Reshaping a Minibinder Against Avian MRP-126

The starting design was a 67-residue minibinder of three helices. It laid its first and third helices against a largely helical surface of its target, the avian protein MRP-126. All structures and binding outcomes described here came from prediction rather than measurement.

Target sequence: MSKGCQTQGPLSELEKAIDVIIDVFHQYSRREGDKDTLTRKELKLLIEKQLANYLKHVKNQVSIDQIFKDLDNNKDQQLSFGEVMLLIIRVTVATHEHLHFCEDHQQQHQHQHQHQHNH

Starting binder sequence: SNYMRALQLEMISELAKALPYMDSEEAKRILREAEEMVNGPMSKEDEWRVMLMLLKVVALILKDIHQ

The predicted pose of the binder on its target:
Amino acid sequence: MSKGCQTQGPLSELEKAIDVIIDVFHQYSRREGDKDTLTRKELKLLIEKQLANYLKHVKNQVSIDQIFKDLDNNKDQQLSFGEVMLLIIRVTVATHEHLHFCEDHQQQHQHQHQHQHNH
Amino acid sequence: SNYMRALQLEMISELAKALPYMDSEEAKRILREAEEMVNGPMSKEDEWRVMLMLLKVVALILKDIHQ
Repeated sequence: MSKGCQTQGPLSELEKAIDVIIDVFHQYSRREGDKDTLTRKELKLLIEKQLANYLKHVKNQVSIDQIFKDLDNNKDQQLSFGEVMLLIIRVTVATHEHLHFCEDHQQQHQHQHQHQHNH
Repeated sequence: SNYMRALQLEMISELAKALPYMDSEEAKRILREAEEMVNGPMSKEDEWRVMLMLLKVVALILKDIHQ
């Protein structure tokens, strides 16, 4: 009953999004015992099941092993929530930049004066 | 902790890359405040508050993506 204060009223859209992020992390971090960290296998599943569409916009990071290595700063073969949050942030920002970059190219398509770009 | 400070500064730096492509004074304000907090002394509760602030910016970016 008293597991600490819980917010039980209606959640804002932002709070719902935060809840989803935390819930998805725990769906994968709990699979192999340790509830608070992801193993390499759990990260792979999270990426493949939850981030596949967004990850295609991050072409410079093609390997799960490289992603895990870049995030695992303390080299303990596990990722904290904060380290996974950094991944989510990077993927989100890369997707956002890609969509706006494509929109800018589409708008500039009708001008077609490439030799007007100075160096 | 120094680890959390470095991690959150990296998060702030990454999130700031989205600001030129979105029209959100709220996101700009949140990131400025978070950076000032991270560069000063932080309790464990402050570290959690900064994390929630950064998640709020993620949600704003996601809203901009889907608009």

The binder's first helix covered the target's Gly82, Met85, Leu86 and Ile89, with polar links to Glu83 and Arg90. Its third helix stretched from the target's Leu14, Ile18 and Ile21 to Thr92, His96 and Leu99. Each candidate was made from the current lead, initially this design, and compared with it. Below, mutated residues belong to the binder and the residues they touch to the target.

The first candidate had serine in place of Met11, which lay against Gly82, Met85, Leu86 and Ile89, and leucine in place of Met22, which grazed His96. Bearing these substitutions, the binder was predicted to bind about as strongly as before, and the lead stood. Leu22 still grazed His96, while the short Ser11 only brushed Leu86 and Ile89. The binder's Leu54 now met Met85, perhaps offsetting the lost packing.

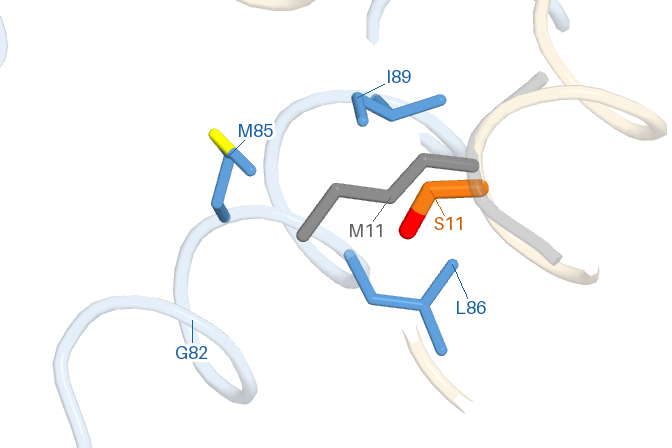
Serine in place of Met11 near the target's Gly82, Met85, Leu86 and Ile89, with the old side chain gray, the new one orange and target residues blue. Throughout, dashed lines are the polar contacts of just the one model drawn; the text goes by what most predictions agree on, which may be fewer bonds.

Next came arginine in place of Lys56, tyrosine in place of Ile61 and valine in place of Ile65. The old residues touched, respectively, Leu14; Thr92 and His96; and Thr95, His96 and Leu99. Given these mutations, the binder was expected to bind far worse, and they were dropped. No reliable pose emerged. Tyrosine may have crowded the surface around His96, but its effect could not be separated from the others.

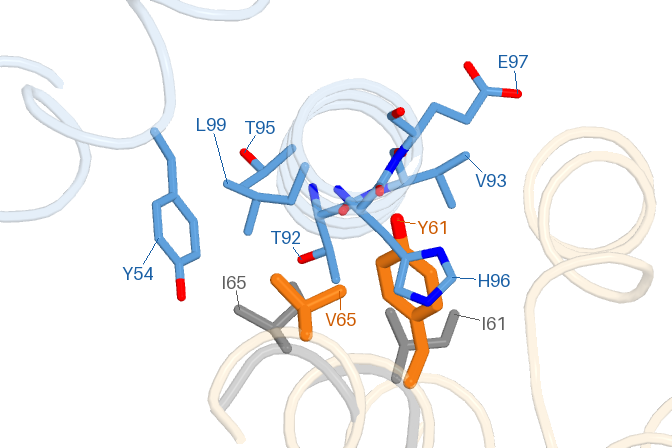
Tyr61 and Val65, overlaid on the lead's pose, near the target's Thr92, Thr95, His96 and Leu99.

The binder was then changed by arginine in place of Tyr21, a loop residue contacting His96, Glu97 and His100, and valine in place of Ala59, which touched Leu14. What followed was a predicted enhancement of binding, and this became the current lead. Arg21 stayed against His100 and formed a salt bridge with Asp104, while Val59 reached the target's Ala17 as well as Leu14. Either the charge pairing or the fuller hydrophobic packing could have been responsible.

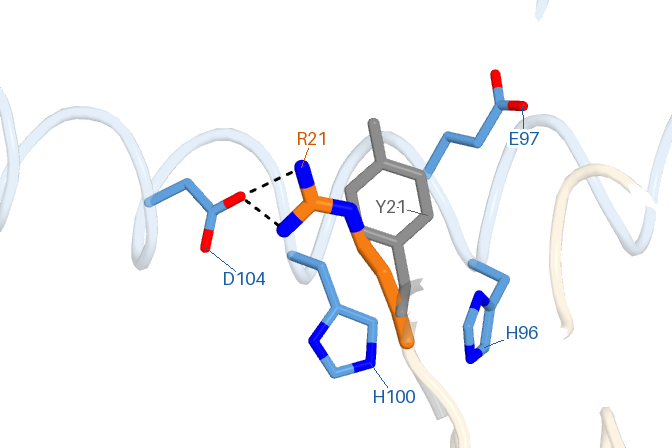
Arginine in place of Tyr21, with the target's His96, Glu97, His100 and Asp104.

Another candidate put isoleucine in place of Leu62, which rested on Tyr54 and Thr92. Its predicted interface was better than that of the current lead, so Ile62 was carried forward. The new residue kept only Thr92, and the binder's Met11 lost Leu86, so the contacts did not explain the gain. Branching nearer the backbone may simply have fitted this site better.

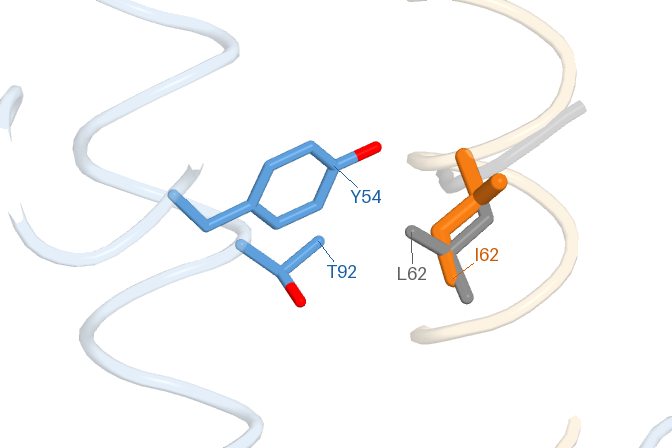
Isoleucine in place of Leu62, beside the target's Tyr54 and Thr92.

Threonine in place of Ala18, which touched His96, was paired with methionine in place of Ile65, which now lay against Tyr54, Thr95, His96 and Leu99. The model expected binding to fall, and the pair was set aside. Thr18 added Val93, but Met65 gave up Tyr54, and the binder's Asp64 lost its packing on His96 and its hydrogen bond to His100. Either mutation might have unsettled this histidine-rich end of the interface.

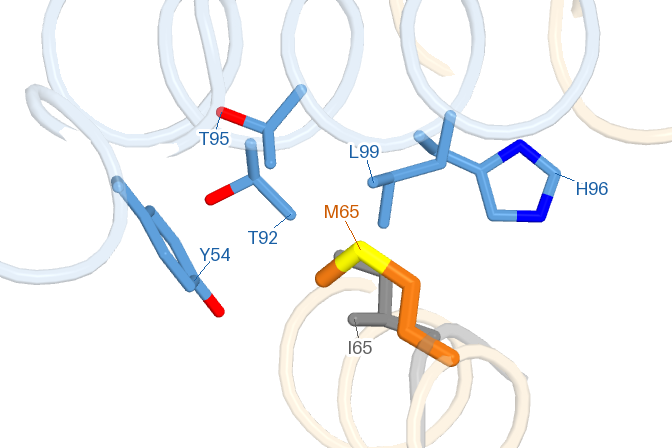
Methionine in place of Ile65, among the target's Tyr54, Thr92, Thr95, His96 and Leu99.

Arginine in place of Lys17 altered a residue that only skimmed Val93 and Glu97. With this substitution, predicted binding strength was about unchanged, and the lead kept its lysine. Arg17 did form a salt bridge with Glu97, and the binder's Glu14 gained contact with Ile89. Ion pairs at an interface's edge compete with water, which may be why this one added little.

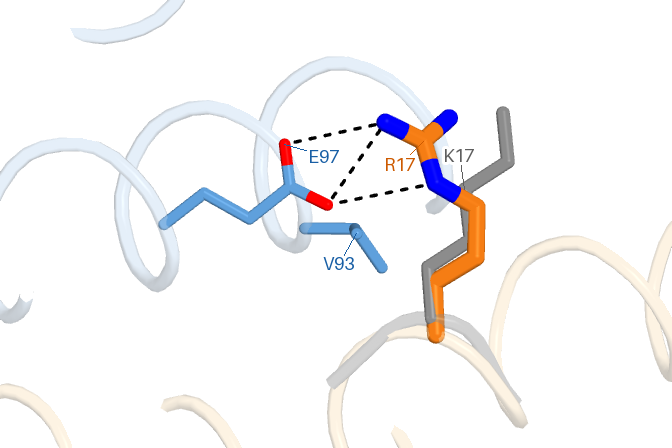
Arginine in place of Lys17, near the target's Val93 and Glu97.

One candidate combined alanine in place of Ile62, the partner of Thr92, with valine in place of Ile65, in the patch from Tyr54 to Leu99. So altered, the binder was expected to bind far worse, and neither mutation was kept. Ala62 scarcely reached Thr92 and Val65 lost Tyr54, although the binder's Ala18 gained Val93. Shrinking neighboring hydrophobic side chains probably left this region underfilled.

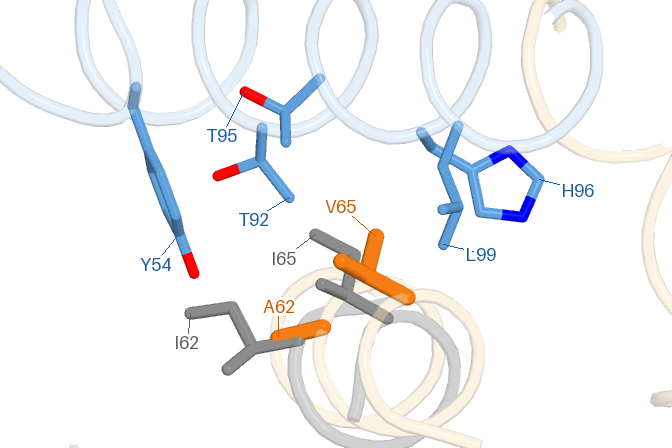
Ala62 and Val65, with the target's Tyr54, Thr92, Thr95, His96 and Leu99.

The binder next received phenylalanine in place of Leu7, aspartate in place of Glu10 and arginine in place of Lys56. Leu7 had touched Gly82, Glu10 had met Leu86 and paired with Arg90, and Lys56 had touched Leu14. The predicted result was severe impairment, and the lead stayed. The binder could not be placed with confidence. Aspartate may have been too short for Arg90, or phenylalanine too bulky beside Gly82.

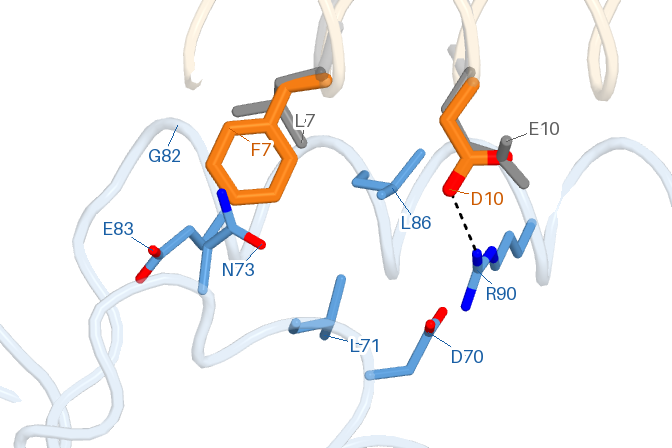
Phe7 and Asp10, near the target's Gly82, Glu83, Leu86 and Arg90.

Proline in place of Leu7 and asparagine in place of Asp64 were then joined by valine in place of Ile65. Leu7 sat on Gly82, Asp64 hydrogen-bonded to His96 and His100, and Ile65 filled the adjoining patch. The modelled interface was far poorer than the current lead's, and the candidate was discarded. With no dependable pose, the cause remained open, though proline disrupts helices and asparagine removes a charge suited to histidine partners.

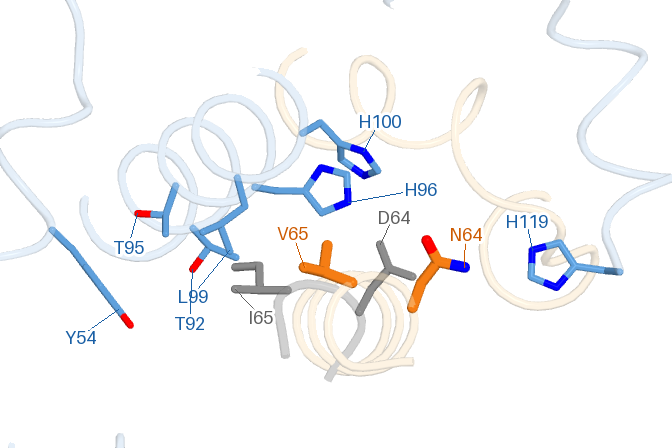
Asn64 and Val65, near the target's Tyr54, Thr95, His96, Leu99 and His100.

Proline in place of Arg21 changed the residue that lay on His100 and paired with Asp104. Binding was expected to fall sharply, so arginine remained. Pro21 touched His96 and His100 but could make no salt bridge. The binder's Ala18 also lost His96, and its Asp64 lost the hydrogen bond to His100. Since tyrosine had served here without a charge, proline's short, rigid ring probably mattered too.

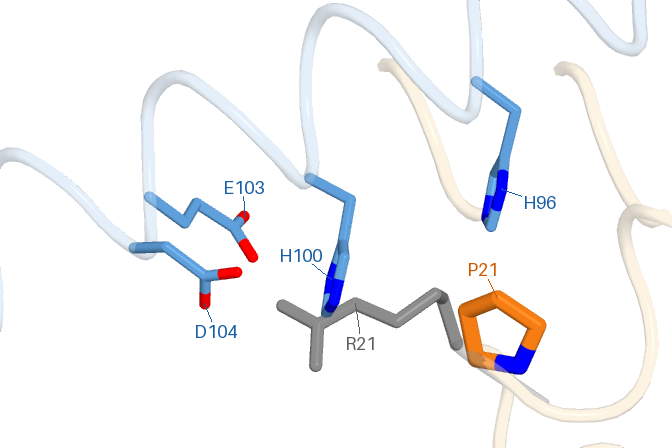
Proline in place of Arg21, with the target's His96, His100, Glu103 and Asp104.

A further candidate carried histidine in place of Arg21, phenylalanine in place of Leu55 and tyrosine in place of Ile65. Arg21 reached His100 and Asp104, Leu55 nestled among Ile18, Ile21, Phe81 and Met85, and Ile65 spanned Tyr54 to Leu99. Bearing these mutations, the binder was predicted to bind far less strongly, and the lead was retained. The candidate's position on the target was uncertain. Aromatic rings may have overfilled sites suited to aliphatic chains, and histidine was an unlikely substitute in the salt bridge.

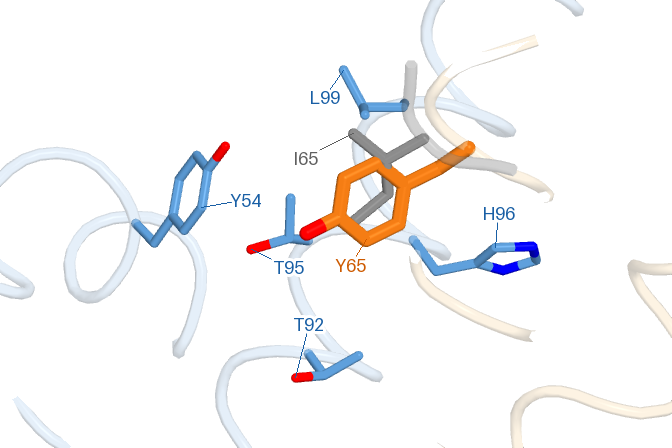
Tyrosine in place of Ile65, among the target's Tyr54, Thr92, Thr95, His96 and Leu99.

Arginine in place of Lys17, near Val93 and Glu97, returned alongside lysine in place of Glu25, which had no lasting target contact, and asparagine in place of Met51, which touched Met85. Given this set, the binder was predicted to bind better, and all three entered the current lead. Arg17 paired with Glu97, Lys25 stayed clear of the target, and Asn51 still met Met85. Elsewhere, the binder's Met11 regained Leu86 and its Val58 added Thr92. Because Arg17 alone had made little difference, the gain presumably involved one or both of its companions.

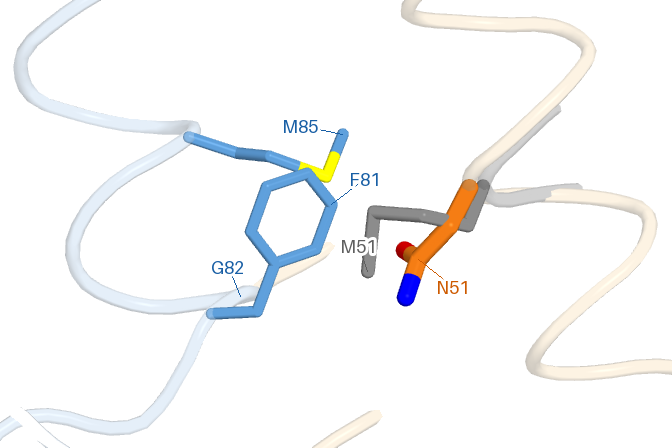
Asparagine in place of Met51, beside the target's Phe81, Gly82 and Met85.

That binder was changed by alanine in place of Asn51, the neighbor of Met85. A large predicted impairment followed, and asparagine was kept. Ala51 hardly reached Met85, the binder's Trp48 came away from Ile22 and Phe81, and its Ile62 left Thr92. Methionine and asparagine had both reached Met85, suggesting that enough length here helped seat the whole third helix.

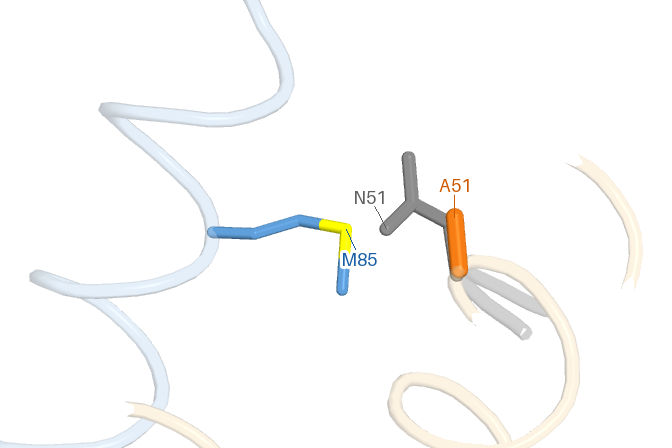
Alanine in place of Asn51, opposite the target's Met85.

Histidine in place of Arg21 was also combined with isoleucine in place of Leu55 and glycine in place of Asp64. The old residues engaged, respectively, His100 and Asp104; the pocket around Ile18 and Phe81; and His96 and His100. The predicted interface was far worse than the current lead's, and nothing was adopted. No credible pose was found. Glycine removed a hydrogen-bonding side chain and may have loosened the helix, but any of the mutations could have contributed.

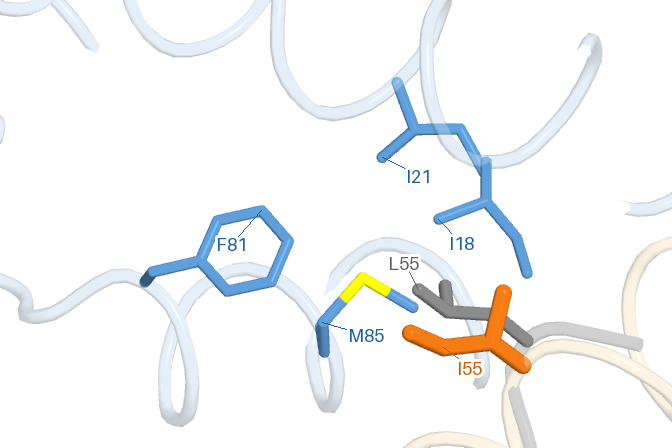
Isoleucine in place of Leu55, among the target's Ile18, Ile21, Phe81 and Met85.

Another set placed aspartate in place of Glu10, lysine in place of Met11 and methionine in place of Ile61. Glu10 paired with Arg90, Met11 covered the patch from Gly82 to Ile89, and Ile61 touched Thr92 and His96. The model expected binding to drop steeply, and the lead stood. The binder found no settled placement. Serine had been tolerated at position 11, so burying lysine's charge was a likelier problem than losing methionine, though the other mutations were also suspect.

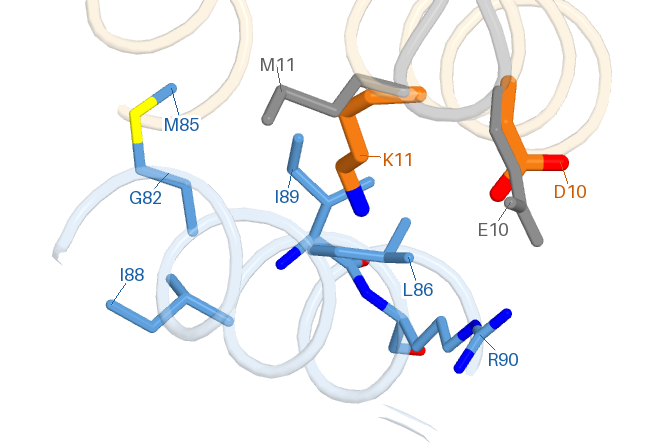
Asp10 and Lys11, overlaid on the lead's pose, near the target's Met85, Leu86, Ile89 and Arg90.

Arginine in place of Tyr3 was tried with isoleucine in place of Leu7. Tyr3 lay on Asn73 and hydrogen-bonded to Glu83, while Leu7 touched Gly82, Glu83 and Leu86. With these substitutions, the binder was predicted to bind far less strongly, and both were rejected. Arg3 met Asn74 instead of pairing with Glu83, Ile7 kept only Glu83, and the binder's Arg21 lost its backbone hydrogen bond to His100. The first helix had apparently lost much of its hold.

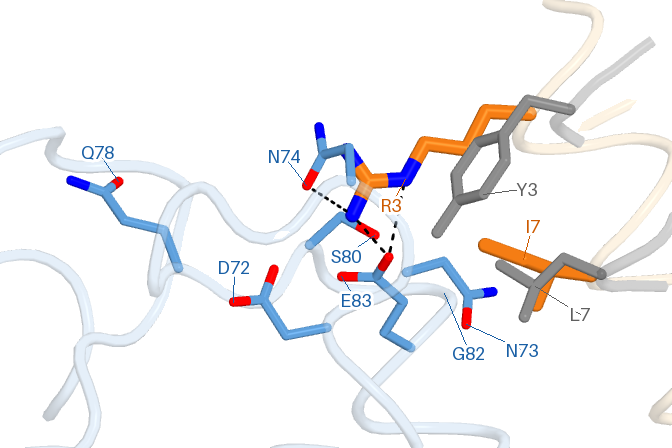
Arg3 and Ile7, near the target's Asn73, Asn74, Gly82 and Glu83.

Leucine in place of both Glu10 and Glu14 was combined with lysine in place of Arg21. The glutamates lay against Leu86, Ile89 and Arg90, with Glu10 forming a salt bridge, and Arg21 engaged His100 and Asp104. Given these mutations, the binder was expected to bind far worse, and the lead was unchanged. No trustworthy pose resulted. The leucines may have left Arg90 without a countercharge, and lysine may not have reproduced arginine's reach.

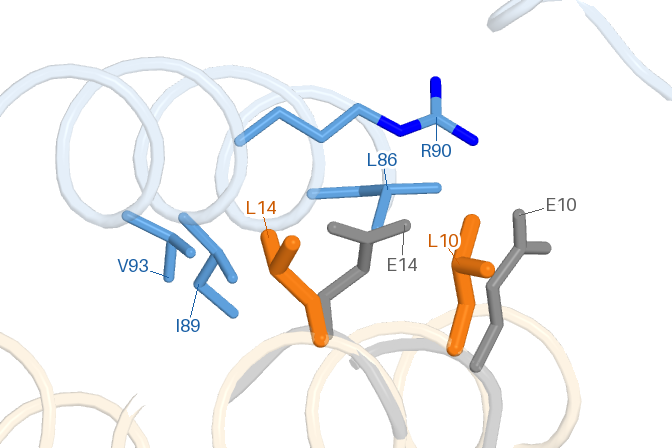
Leu10 and Leu14, overlaid on the lead's pose, near the target's Leu86, Ile89, Arg90 and Val93.

The best design therefore carried Arg17, Arg21, Lys25, Asn51, Val59 and Ile62. It was predicted to bind far better than the starting design, through a confidently modelled interface.

Final binder sequence: SNYMRALQLEMISELARALPRMDSKEAKRILREAEEMVNGPMSKEDEWRVNLMLLKVVVLIIKDIHQ

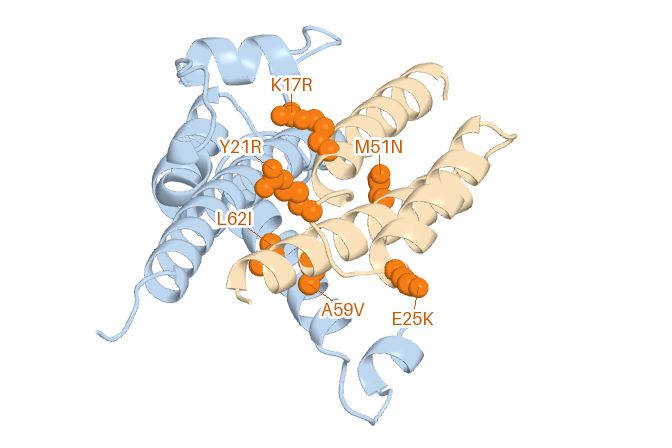
The final complex, with the target pale blue, the binder pale orange and side chains differing from the start as orange spheres.

The predictions favored a closely fitted hydrophobic center. On the binder's third helix, Trp48, Leu55 and Val59 covered the target's Ile22, Phe81, Ile18 and Leu14, while isoleucines at 61, 62 and 65 covered the surface around Thr92, His96 and Leu99. Binder position 51 needed enough length to reach the target's Met85, though it could be polar. On the first helix, Leu7 and Met11 covered the target's Gly82 and Leu86, with position 11 apparently tolerant of a small neutral residue.

Around this center, the predictions favored complementary polar groups: the binder's Tyr3 for the target's Glu83, Glu10 for Arg90, Arg21 for His100 and Asp104, and Asp64 for His96 and His100. The clearest things to avoid were proline at binder position 21 and alanine at 51. On less certain evidence from combined mutations, the predictions also disfavored aromatic rings at 55, 61 or 65, smaller residues at 62 and 65, a charge at 11, and shortening or neutralizing the acids at 10 and 64.